Q: How does a small protein hold on to a surface that puts a broad tryptophan and a few small nonpolar residues right beside charged arginines and glutamates? Greasy side chains suit the first part, charged or polar ones the second, and the two lie within a few residues of each other. The target here is a JAB domain-containing protein from Arenimonas malthae, and the binder is an 82-residue minibinder.
Target sequence: MPGVRALIGHLPRSLGRVLFEPRITAVVDTHRQVTATAPEAGGILLGFRRPPHLHVADLTEPLPTDERTRMWFHRNQNGHAQAALRHWERTNRTGDYLGEWHTHPEDWPNPSGKDLREWRMLLLEQRRPLVFLIVGIKGRWVGVGSGSAIAPIECVEVD
Starting binder: MGRIISENPNVLDNQGREAVYAFAYEDADGDVGRVVLRRRIRSDEATILSVKNLDDDDLEVARALISERLRRGRRLRFRFER

Here is the predicted structure of the unmutated complex.
Amino acid sequence: MPGVRALIGHLPRSLGRVLFEPRITAVVDTHRQVTATAPEAGGILLGFRRPPHLHVADLTEPLPTDERTRMWFHRNQNGHAQAALRHWERTNRTGDYLGEWHTHPEDWPNPSGKDLREWRMLLLEQRRPLVFLIVGIKGRWVGVGSGSAIAPIECVEVD
Amino acid sequence: MGRIISENPNVLDNQGREAVYAFAYEDADGDVGRVVLRRRIRSDEATILSVKNLDDDDLEVARALISERLRRGRRLRFRFER
């Protein structure tokens, strides 16, 4: 059933896995830039760090304070940070910020130089692995960052 | 006597300029408070956005512990949002 499948990937140099709950893919896929004027969308990924595993259980979507064009998405932290705080408190302070997602207008996305620079800035401040998800028109790209390294990971859909 | 028992690590804008953090602090009596702050990345300054259930003494300890976690012993200067 489309939109109800989880994504699972293997973390590099680790026995750990990343799990995206089915809701994550269902929501991000609705933002695919399928029309000529569709603006880029994005948000943050929320969930749990259960070493060696990462579990993406929630996300944010574009907010009115974000800046968006067809070619870029600039996330303002205020509303997204409030969502992360709510998630953290609702989960008895066990929930965490796990990374970010955004869309690309091409069919089969790869991160841009700009994406990599922004992710490296996130990793410099966050001293834990981060997960990155890009949603294109036909496919998705998933990666993980740790320290200074960012690597793609292969994910499979699981019912 | 007190300690940071949990944190919500930074939530950055995607240009990597500012982060928002939340820390849970447990005092010696087991009472839990919370500090939310905003910090420009690589800055020595942090702006406290809200404080819940910490008195002045606990907040002083919490600020020192937060500085250690964010700057590894380099001091942060804290101010409250105006």
């Amino acid at each position: 059933m489309p939109g109800v499948r989880a994504l699972i990937g293997h973390l590099p140099r680790s026995l750990g896995r990343v799990l995206f709950e089915p809701r994550i893919t269902a929501v991000v896929d609705t933002h695919r830039q399928v029309t000529a004027t569709a603006p880029e969308a994005g948000g943050i990924l929320l969930g749990f760090r259960r070493p060696p595993h990462l579990h993406v259980a929630d996300l944010t979507e574009p907010l009115p304070t974000d800046e968006r064009t067809r070619m870029w998405f600039h996330r303002n932290q205020n509303g997204h940070a409030q969502a992360a705080l709510r998630h953290w408190e609702r989960t008895n302070r066990t929930g965490d910020y796990l990374g970010e997602w955004h869309t690309h207008p091409e069919d089969w996305p790869n991160p841009s130089g700009k994406d990599l620079r922004e992710w490296r800035m996130l990793l410099l401040e966050q001293r834990r692995p981060l997960v990155f998800l890009i949603v294109g028109i036909k496919g998705r790209w998933v990666g993980v960052g740790s320290g200074s390294a960012i690597a793609p990971i292969e994910c499979v859909e699981v019912d | 006597m007190g300690r940071i028992i949990s944190e919500n690590p930074n939530v950055l804008d995607n240009q990597g300029r500012e982060a928002v953090y939340a820390f849970a602090y447990e005092d010696a009596d087991g009472d839990v408070g919370r500090v939310v702050l905003r910090r420009r990345i690589r800055s020595d300054e942090a702006t406290i956005l809200s404080v819940k259930n910490l008195d002045d003494d606990d907040l002083e300890v919490a600020r020192a512990l937060i500085s250690e976690r964010l700057r590894r012993g380099r001091r942060l200067r804290f101010r409250f949002e105006r």

A: On the target, the nonpolar part includes Ala81, Ala84, Leu85 and Trp88, with Tyr97 close by. Around it lie Glu89, Arg93, Asp96, Glu125 and Arg127. The binder reaches this surface mainly through a loop, residues 8 to 15, and the strands that follow. Structures and binding effects alike come from a prediction model's scoring of the modelled interface, not from experiment, so whether any of these designs really binds is unknown.

Q: Start in the loop, with the starting binder as the template. What about Asp13Glu, which keeps the negative charge but lengthens the side chain?

A: Asp13 sits near the target's Arg75, Gln77 and Leu122 without a firm contact to any of them. The mutation is predicted to impair binding, so the template stays. Glu13 does gain a modelled hydrogen bond to the backbone of Gln77. Meanwhile the binder's Val11 loses Tyr97, Asn14 loses Arg75, and Glu18 loses its hydrogen bond to Gln77. The longer acid may disturb its neighbours more than its own new bond repays.

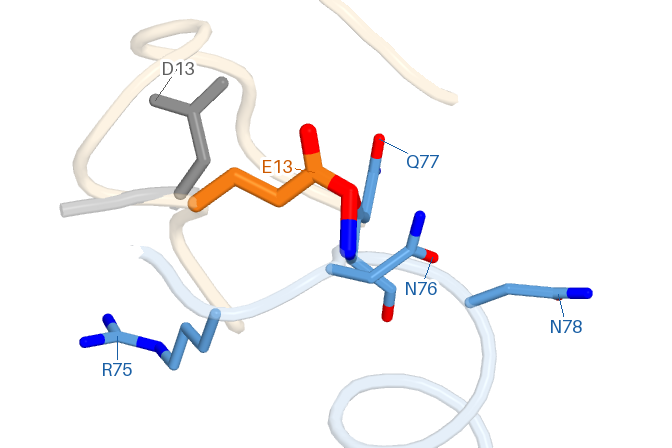
Asp13Glu in close-up, with the old side chain gray, the new one orange and the target's Arg75, Asn76, Gln77 and Asn78 blue. These views use one predicted model apiece and draw its polar contacts as dashes; a bond that most other predictions lack is treated as absent in the text.

Q: Next, a double mutant: Leu12Val in the loop and Phe80Leu near the end of the chain.

A: Leu12 rests against the target's Leu122 and Glu125, and its backbone hydrogen-bonds to Arg75. Phe80 has no lasting contact with the target. The pair is predicted to be tolerated, with no clear gain, and the template is kept. Val12 preserves all of Leu12's contacts, and Leu80 stays away from the target as Phe80 did. Both swaps exchange one nonpolar side chain for another, which probably explains the small effect.

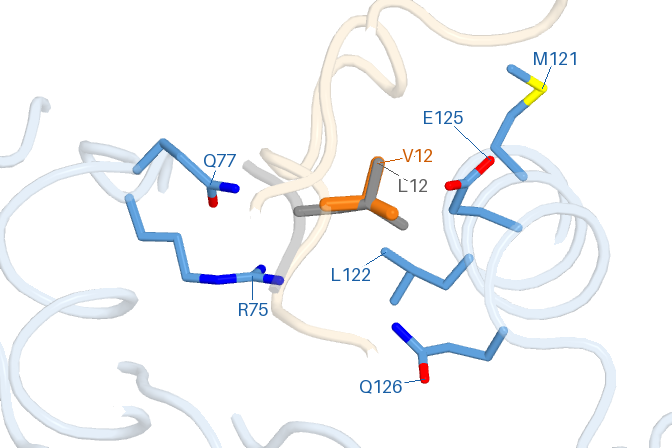
Leu12Val in close-up, near the target's Arg75, Gln77, Met121, Leu122, Glu125 and Gln126.

Q: And Gln15Arg, which puts a positive charge at the end of the loop?

A: Gln15 touches the target's His74 and hydrogen-bonds to it. In silico the mutant is neutral, ranking level with the template, which remains unchanged. Arg15 makes no lasting contact with the target at all. Losing the His74 interaction at so little predicted cost suggests that it contributes little in this design.

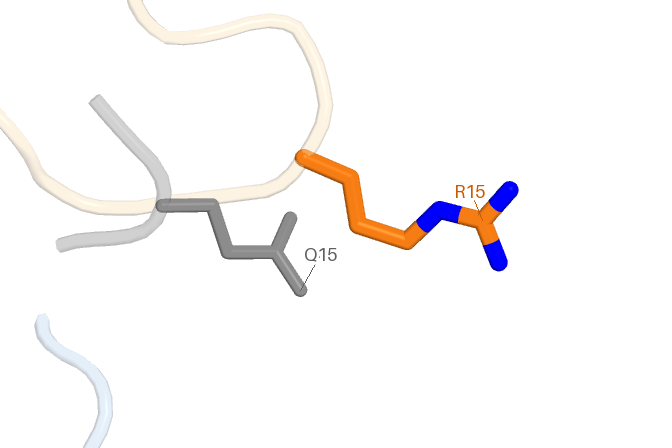
Gln15Arg in close-up, with the old binder laid onto the new pose and no target residue near enough to be drawn.

Q: Now two mutations that add nonpolar bulk: Asn10Leu in the loop and Val20Ile on strand 2.

A: Asn10 lies against the target's Glu125, and Val20 against Ala81. This mutant outperforms the template in silico and becomes the new template. Leu10 now meets Ala84 and Leu85, while Ile20 keeps Ala81 and adds Gln77. A likely reason is that more nonpolar surface on the binder faces nonpolar parts of the target, but the two mutations came together and their shares can't be separated.

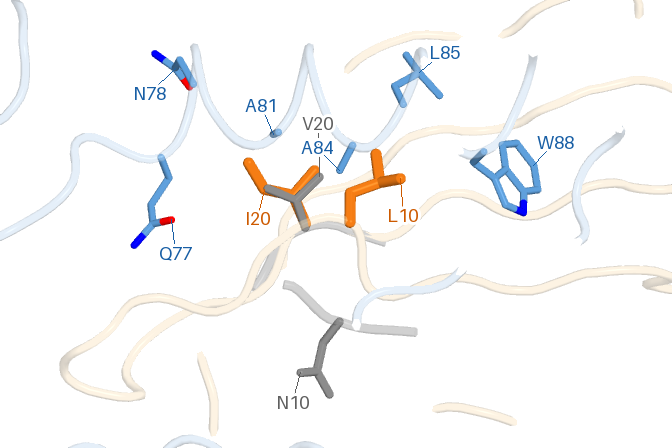
Asn10Leu and Val20Ile in close-up, with the old binder laid onto the new pose, near the target's Gln77, Asn78, Ala81, Ala84, Leu85 and Trp88.

Q: With Leu10 in the template, try Leu10Phe, an aromatic ring, together with Asp13Glu again.

A: Leu10 covers the target's Ala84 and Leu85; Asp13 is still only loosely placed near Arg75, Gln77 and Leu122. The pair is predicted to be strongly damaging, and the template stands. Phe10 finds Ala81, Ala84 and Tyr97, but the binder's Asn8 loses Asp96 and Leu12 loses Tyr97. The ring may be too bulky for this stretch of loop. Still, Asp13Glu was already unfavorable by itself in the starting binder, so the blame can't be assigned.

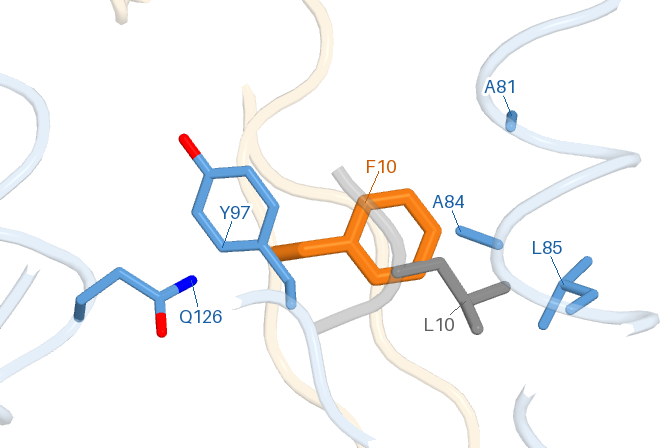
Leu10Phe in close-up, with the old binder laid onto the new pose, near the target's Ala81, Ala84, Leu85, Tyr97 and Gln126.

Q: What if a side chain is removed altogether, as in Asn8Gly?

A: Asn8 looks busy: it touches the target's Trp88 and Asp96, and its side chain hydrogen-bonds to the backbone of Tyr97. Even so, the mutant is predicted to improve binding and becomes the template. Gly8 has only a faint contact with Trp88, but the neighbouring Pro9 now reaches Ala84, Trp88 and Asp96. The smaller residue probably makes room for the proline to settle there. This gain belongs to a single mutation.

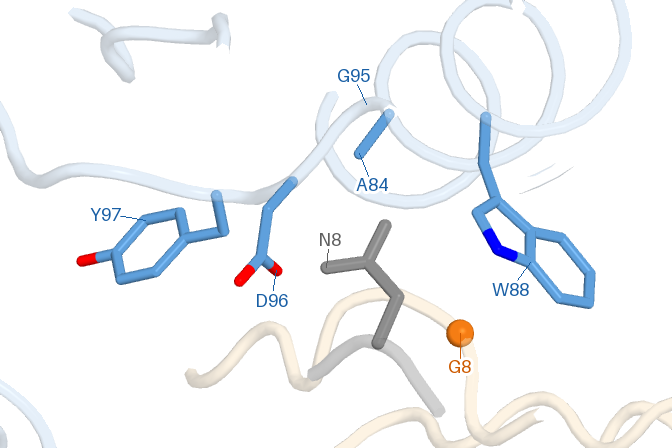
Asn8Gly in close-up, near the target's Ala84, Trp88, Gly95, Asp96 and Tyr97.

Q: Move to strand 2 and a later loop: Ala24Thr with Ile41Pro.

A: Ala24 lies against the target's Trp88, and Ile41 against Glu125. The double mutant underperforms in silico, so the template carries on. Thr24 and Pro41 each keep the contact their predecessor had, while the binder's Arg34 loses its contact with Trp88. That loss may matter, but the contacts don't show which mutation is responsible.

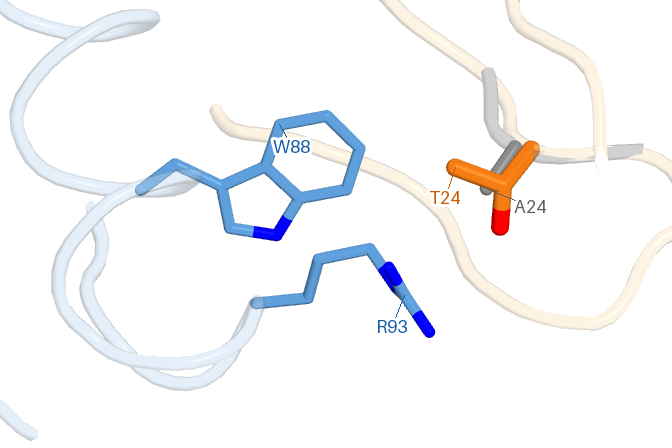
Ala24Thr in close-up, near the target's Trp88 and Arg93.

Q: Asp96 is acidic and close to position 8. Could Gly8Arg exploit it, paired with Ile20Met?

A: Gly8 hardly meets Trp88, while Ile20 covers the target's Gln77, Asn78 and Ala81. The prediction is strongly damaging, and the template is retained. Arg8 does form a salt bridge with Asp96 and hydrogen bonds to the backbone of Arg93 and Gly95, but it also sits near the like-charged Arg128. Pro9 loses Ala84, Trp88 and Asp96, and Met20 no longer touches Asn78. Perhaps the large arginine displaces the proline, though Ile20Met may share the cost.

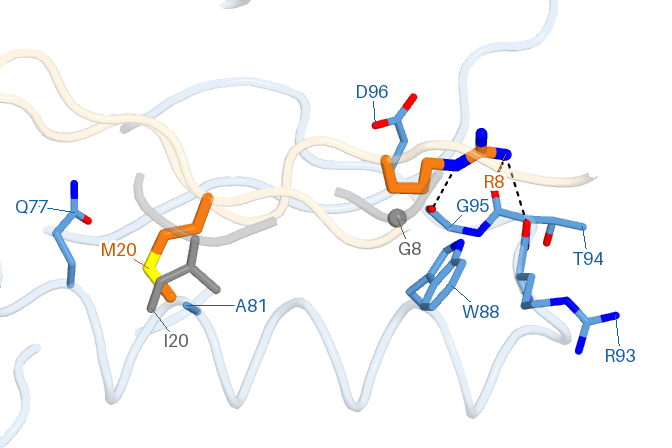
Gly8Arg and Ile20Met in close-up, near the target's Gln77, Ala81, Trp88, Arg93, Thr94, Gly95 and Asp96.

Q: Then test that proline directly, with Pro9Lys.

A: Pro9 touches the target's Ala84, Trp88, Asp96 and Tyr97. Replacing it is predicted to impair binding, and the template keeps its proline. Lys9 turns instead to Gln126 and Arg128, hydrogen-bonding to the backbone of Gln126, and Leu10 loses its own backbone hydrogen bond to that residue. A positive charge beside Arg128 is a likely handicap, as is the loss of proline's nonpolar contacts.

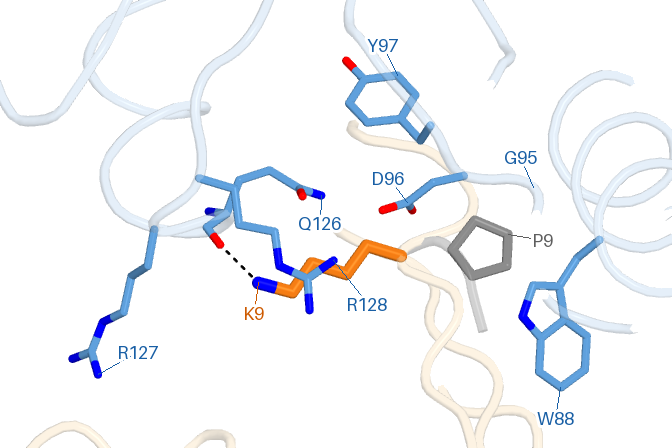
Pro9Lys in close-up, near the target's Trp88, Gly95, Asp96, Tyr97, Gln126, Arg127 and Arg128.

Q: Two alanines face Trp88. What do Ala22Glu and Ala24Met do together?

A: Both alanines lie against that tryptophan. The double mutant falls far behind the template in silico, and the alanines stay. Glu22 shifts to the target's Leu85 and comes near Glu89, another negative charge. Met24 still reaches Trp88, but Arg34 does not. Repulsion between the two glutamates is a plausible part of the problem, with Met24's share unknown.

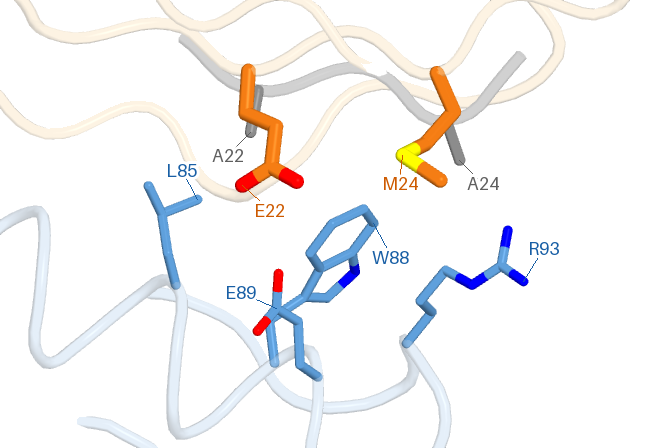
Ala22Glu and Ala24Met in close-up, near the target's Leu85, Trp88, Glu89 and Arg93.

Q: Arg93 is near position 24, so perhaps an acid belongs there. Consider Ala24Glu with Asp13Gly.

A: Ala24 still rests on Trp88, and Asp13 now touches the target's Gln77. The pair is predicted to be damaging, and the template doesn't change. Glu24 keeps Trp88 and gains the salt bridge with Arg93, yet Gly13 has only slight contact with the target. Nearby, Asn14 loses Arg75 and Gln15 loses a hydrogen bond to Glu118. The new salt bridge evidently doesn't offset the pair's total cost, and the contacts don't divide that cost between the two mutations.

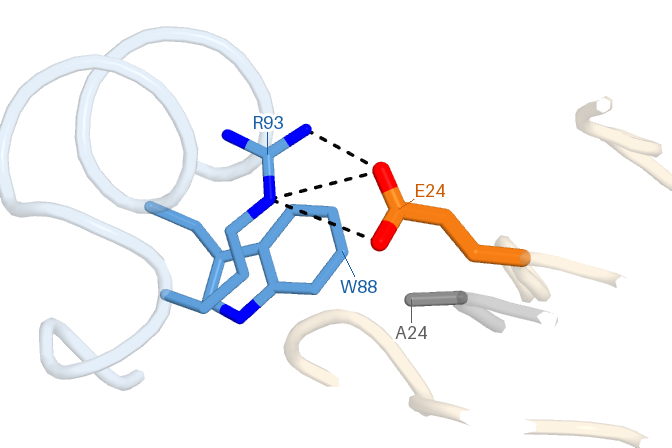
Ala24Glu in close-up, near the target's Trp88 and Arg93.

Q: Back to nonpolar swaps: Val11Ile in the loop and Phe23Met on strand 2.

A: Val11 touches the target's Ala81, and Phe23 only grazes Trp88. This mutant is predicted to be advantageous and becomes the template. Ile11 covers Ala81, Ala84 and Tyr97, and its backbone hydrogen-bonds to Gln77; Met23 is as peripheral as Phe23 was. The larger nonpolar side chain at 11 is the likelier source of the gain, but the pair leaves that unproven.

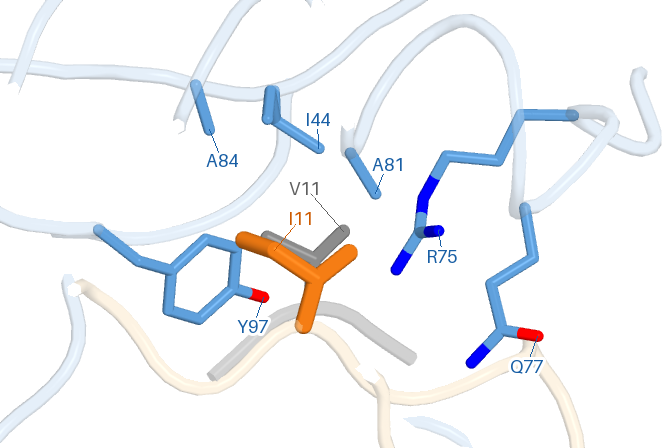
Val11Ile in close-up, near the target's Ile44, Arg75, Gln77, Ala81, Ala84 and Tyr97.

Q: Would a small nonpolar side chain suit position 8 better than arginine? Take Gly8Val with Ala19Tyr.

A: Gly8 and Ala19 have only marginal contact, with the target's Trp88 and Gln77 respectively. The pair is predicted to be strongly damaging, and the template holds. Val8 gains a fuller contact with Trp88, while Tyr19 gains nothing notable. Pro9 again gives up Ala84, Leu85 and Trp88. Bulk at 8 may once more be crowding the proline, although Ala19Tyr could contribute.

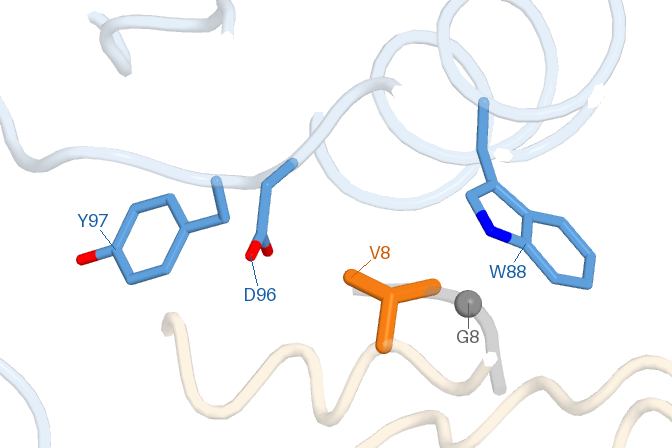
Gly8Val in close-up, near the target's Trp88, Asp96 and Tyr97.

Q: How much does position 11 depend on being nonpolar? Try Ile11Gln.

A: Ile11 touches the target's Ala81, Ala84 and Tyr97, with its backbone hydrogen-bonded to Gln77. The single mutation is predicted to be strongly damaging, so Ile11 remains in the template. Gln11 touches Ile44, Gln77 and Ala81 but loses Ala84, Tyr97 and the backbone hydrogen bond. A polar side chain is probably a poor match for this largely nonpolar patch.

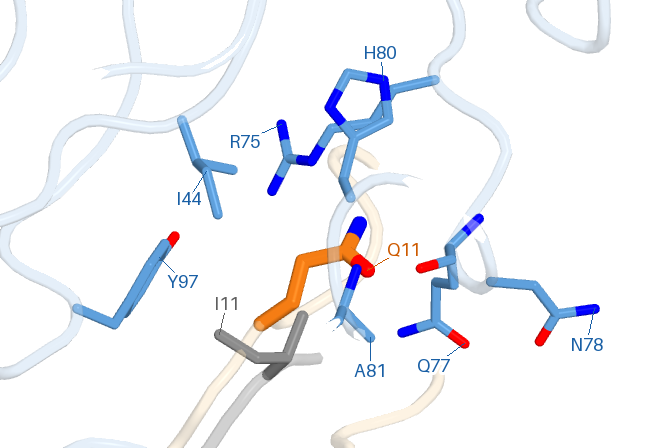
Ile11Gln in close-up, near the target's Ile44, Arg75, Gln77, Asn78, His80, Ala81 and Tyr97.

Q: And Glu18Thr with Met23Phe, which restores the original residue at 23?

A: Glu18 hydrogen-bonds to the target's Gln77 through its backbone, and Met23 only skims Trp88. The double mutant outperforms the template in silico and replaces it. Yet Thr18 keeps the same backbone hydrogen bond, and Phe23 is no closer to Trp88 than Met23 was. The listed contacts don't explain the gain, nor do they say which mutation brings it.

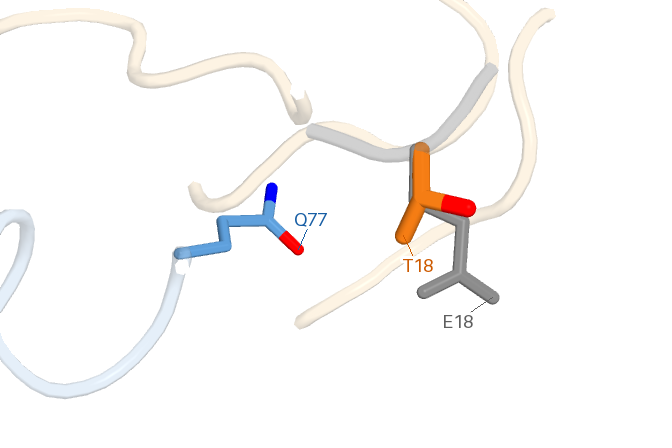
Glu18Thr in close-up, beside the target's Gln77.

Q: Which design stands as the overall best, and how does it differ from the starting binder?

A: It is this last mutant, predicted to be far better than the start, with a confidently modelled interface. It carries Asn8Gly, Asn10Leu, Val11Ile, Glu18Thr and Val20Ile.
Final binder: MGRIISEGPLILDNQGRTAIYAFAYEDADGDVGRVVLRRRIRSDEATILSVKNLDDDDLEVARALISERLRRGRRLRFRFER

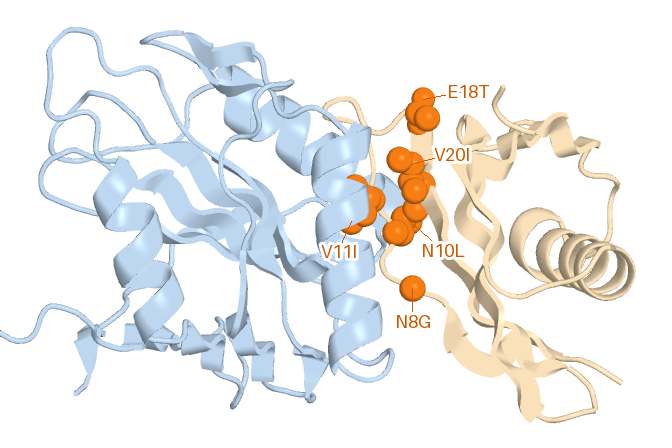
The whole final complex, with the target pale blue, the binder pale orange and the side chains that differ from the start shown as orange spheres.

Q: So what does this target want from a binder?

A: The predictions favor a compact, mostly nonpolar loop against Ala81, Ala84, Trp88 and Tyr97. Position 8 favors glycine: it beat asparagine in a clean test, while arginine and valine fell far behind in pairs. Position 9 favors proline over lysine, whose charge lands near Arg128. Position 11 needs a nonpolar side chain; isoleucine looks better than valine, though in a pair, and glutamine is clearly unfavorable.

Leucine at 10 and isoleucine at 20 arrived together, so their individual value is open, as is the harm from phenylalanine at 10 or methionine at 20. Position 12 seems to accept leucine or valine. At 13, aspartate is the safer choice, since glutamate did worse by itself. Threonine at 18 remains a favorable but unexplained passenger or contributor.

Against Trp88, small alanines at 22 and 24 are favored, as every pair that enlarged them lost, though none isolates the effect. Around this patch, the final model pairs Arg34 and Lys52 with Glu89, and Arg42 with Glu125; these salt bridges fit the charges but were never tested by mutation. What the predictions advise against is chasing one new polar contact at the expense of the loop's fit: Glu13, Arg8, Lys9 and Glu24 each gained one, and every mutant carrying them ranked lower.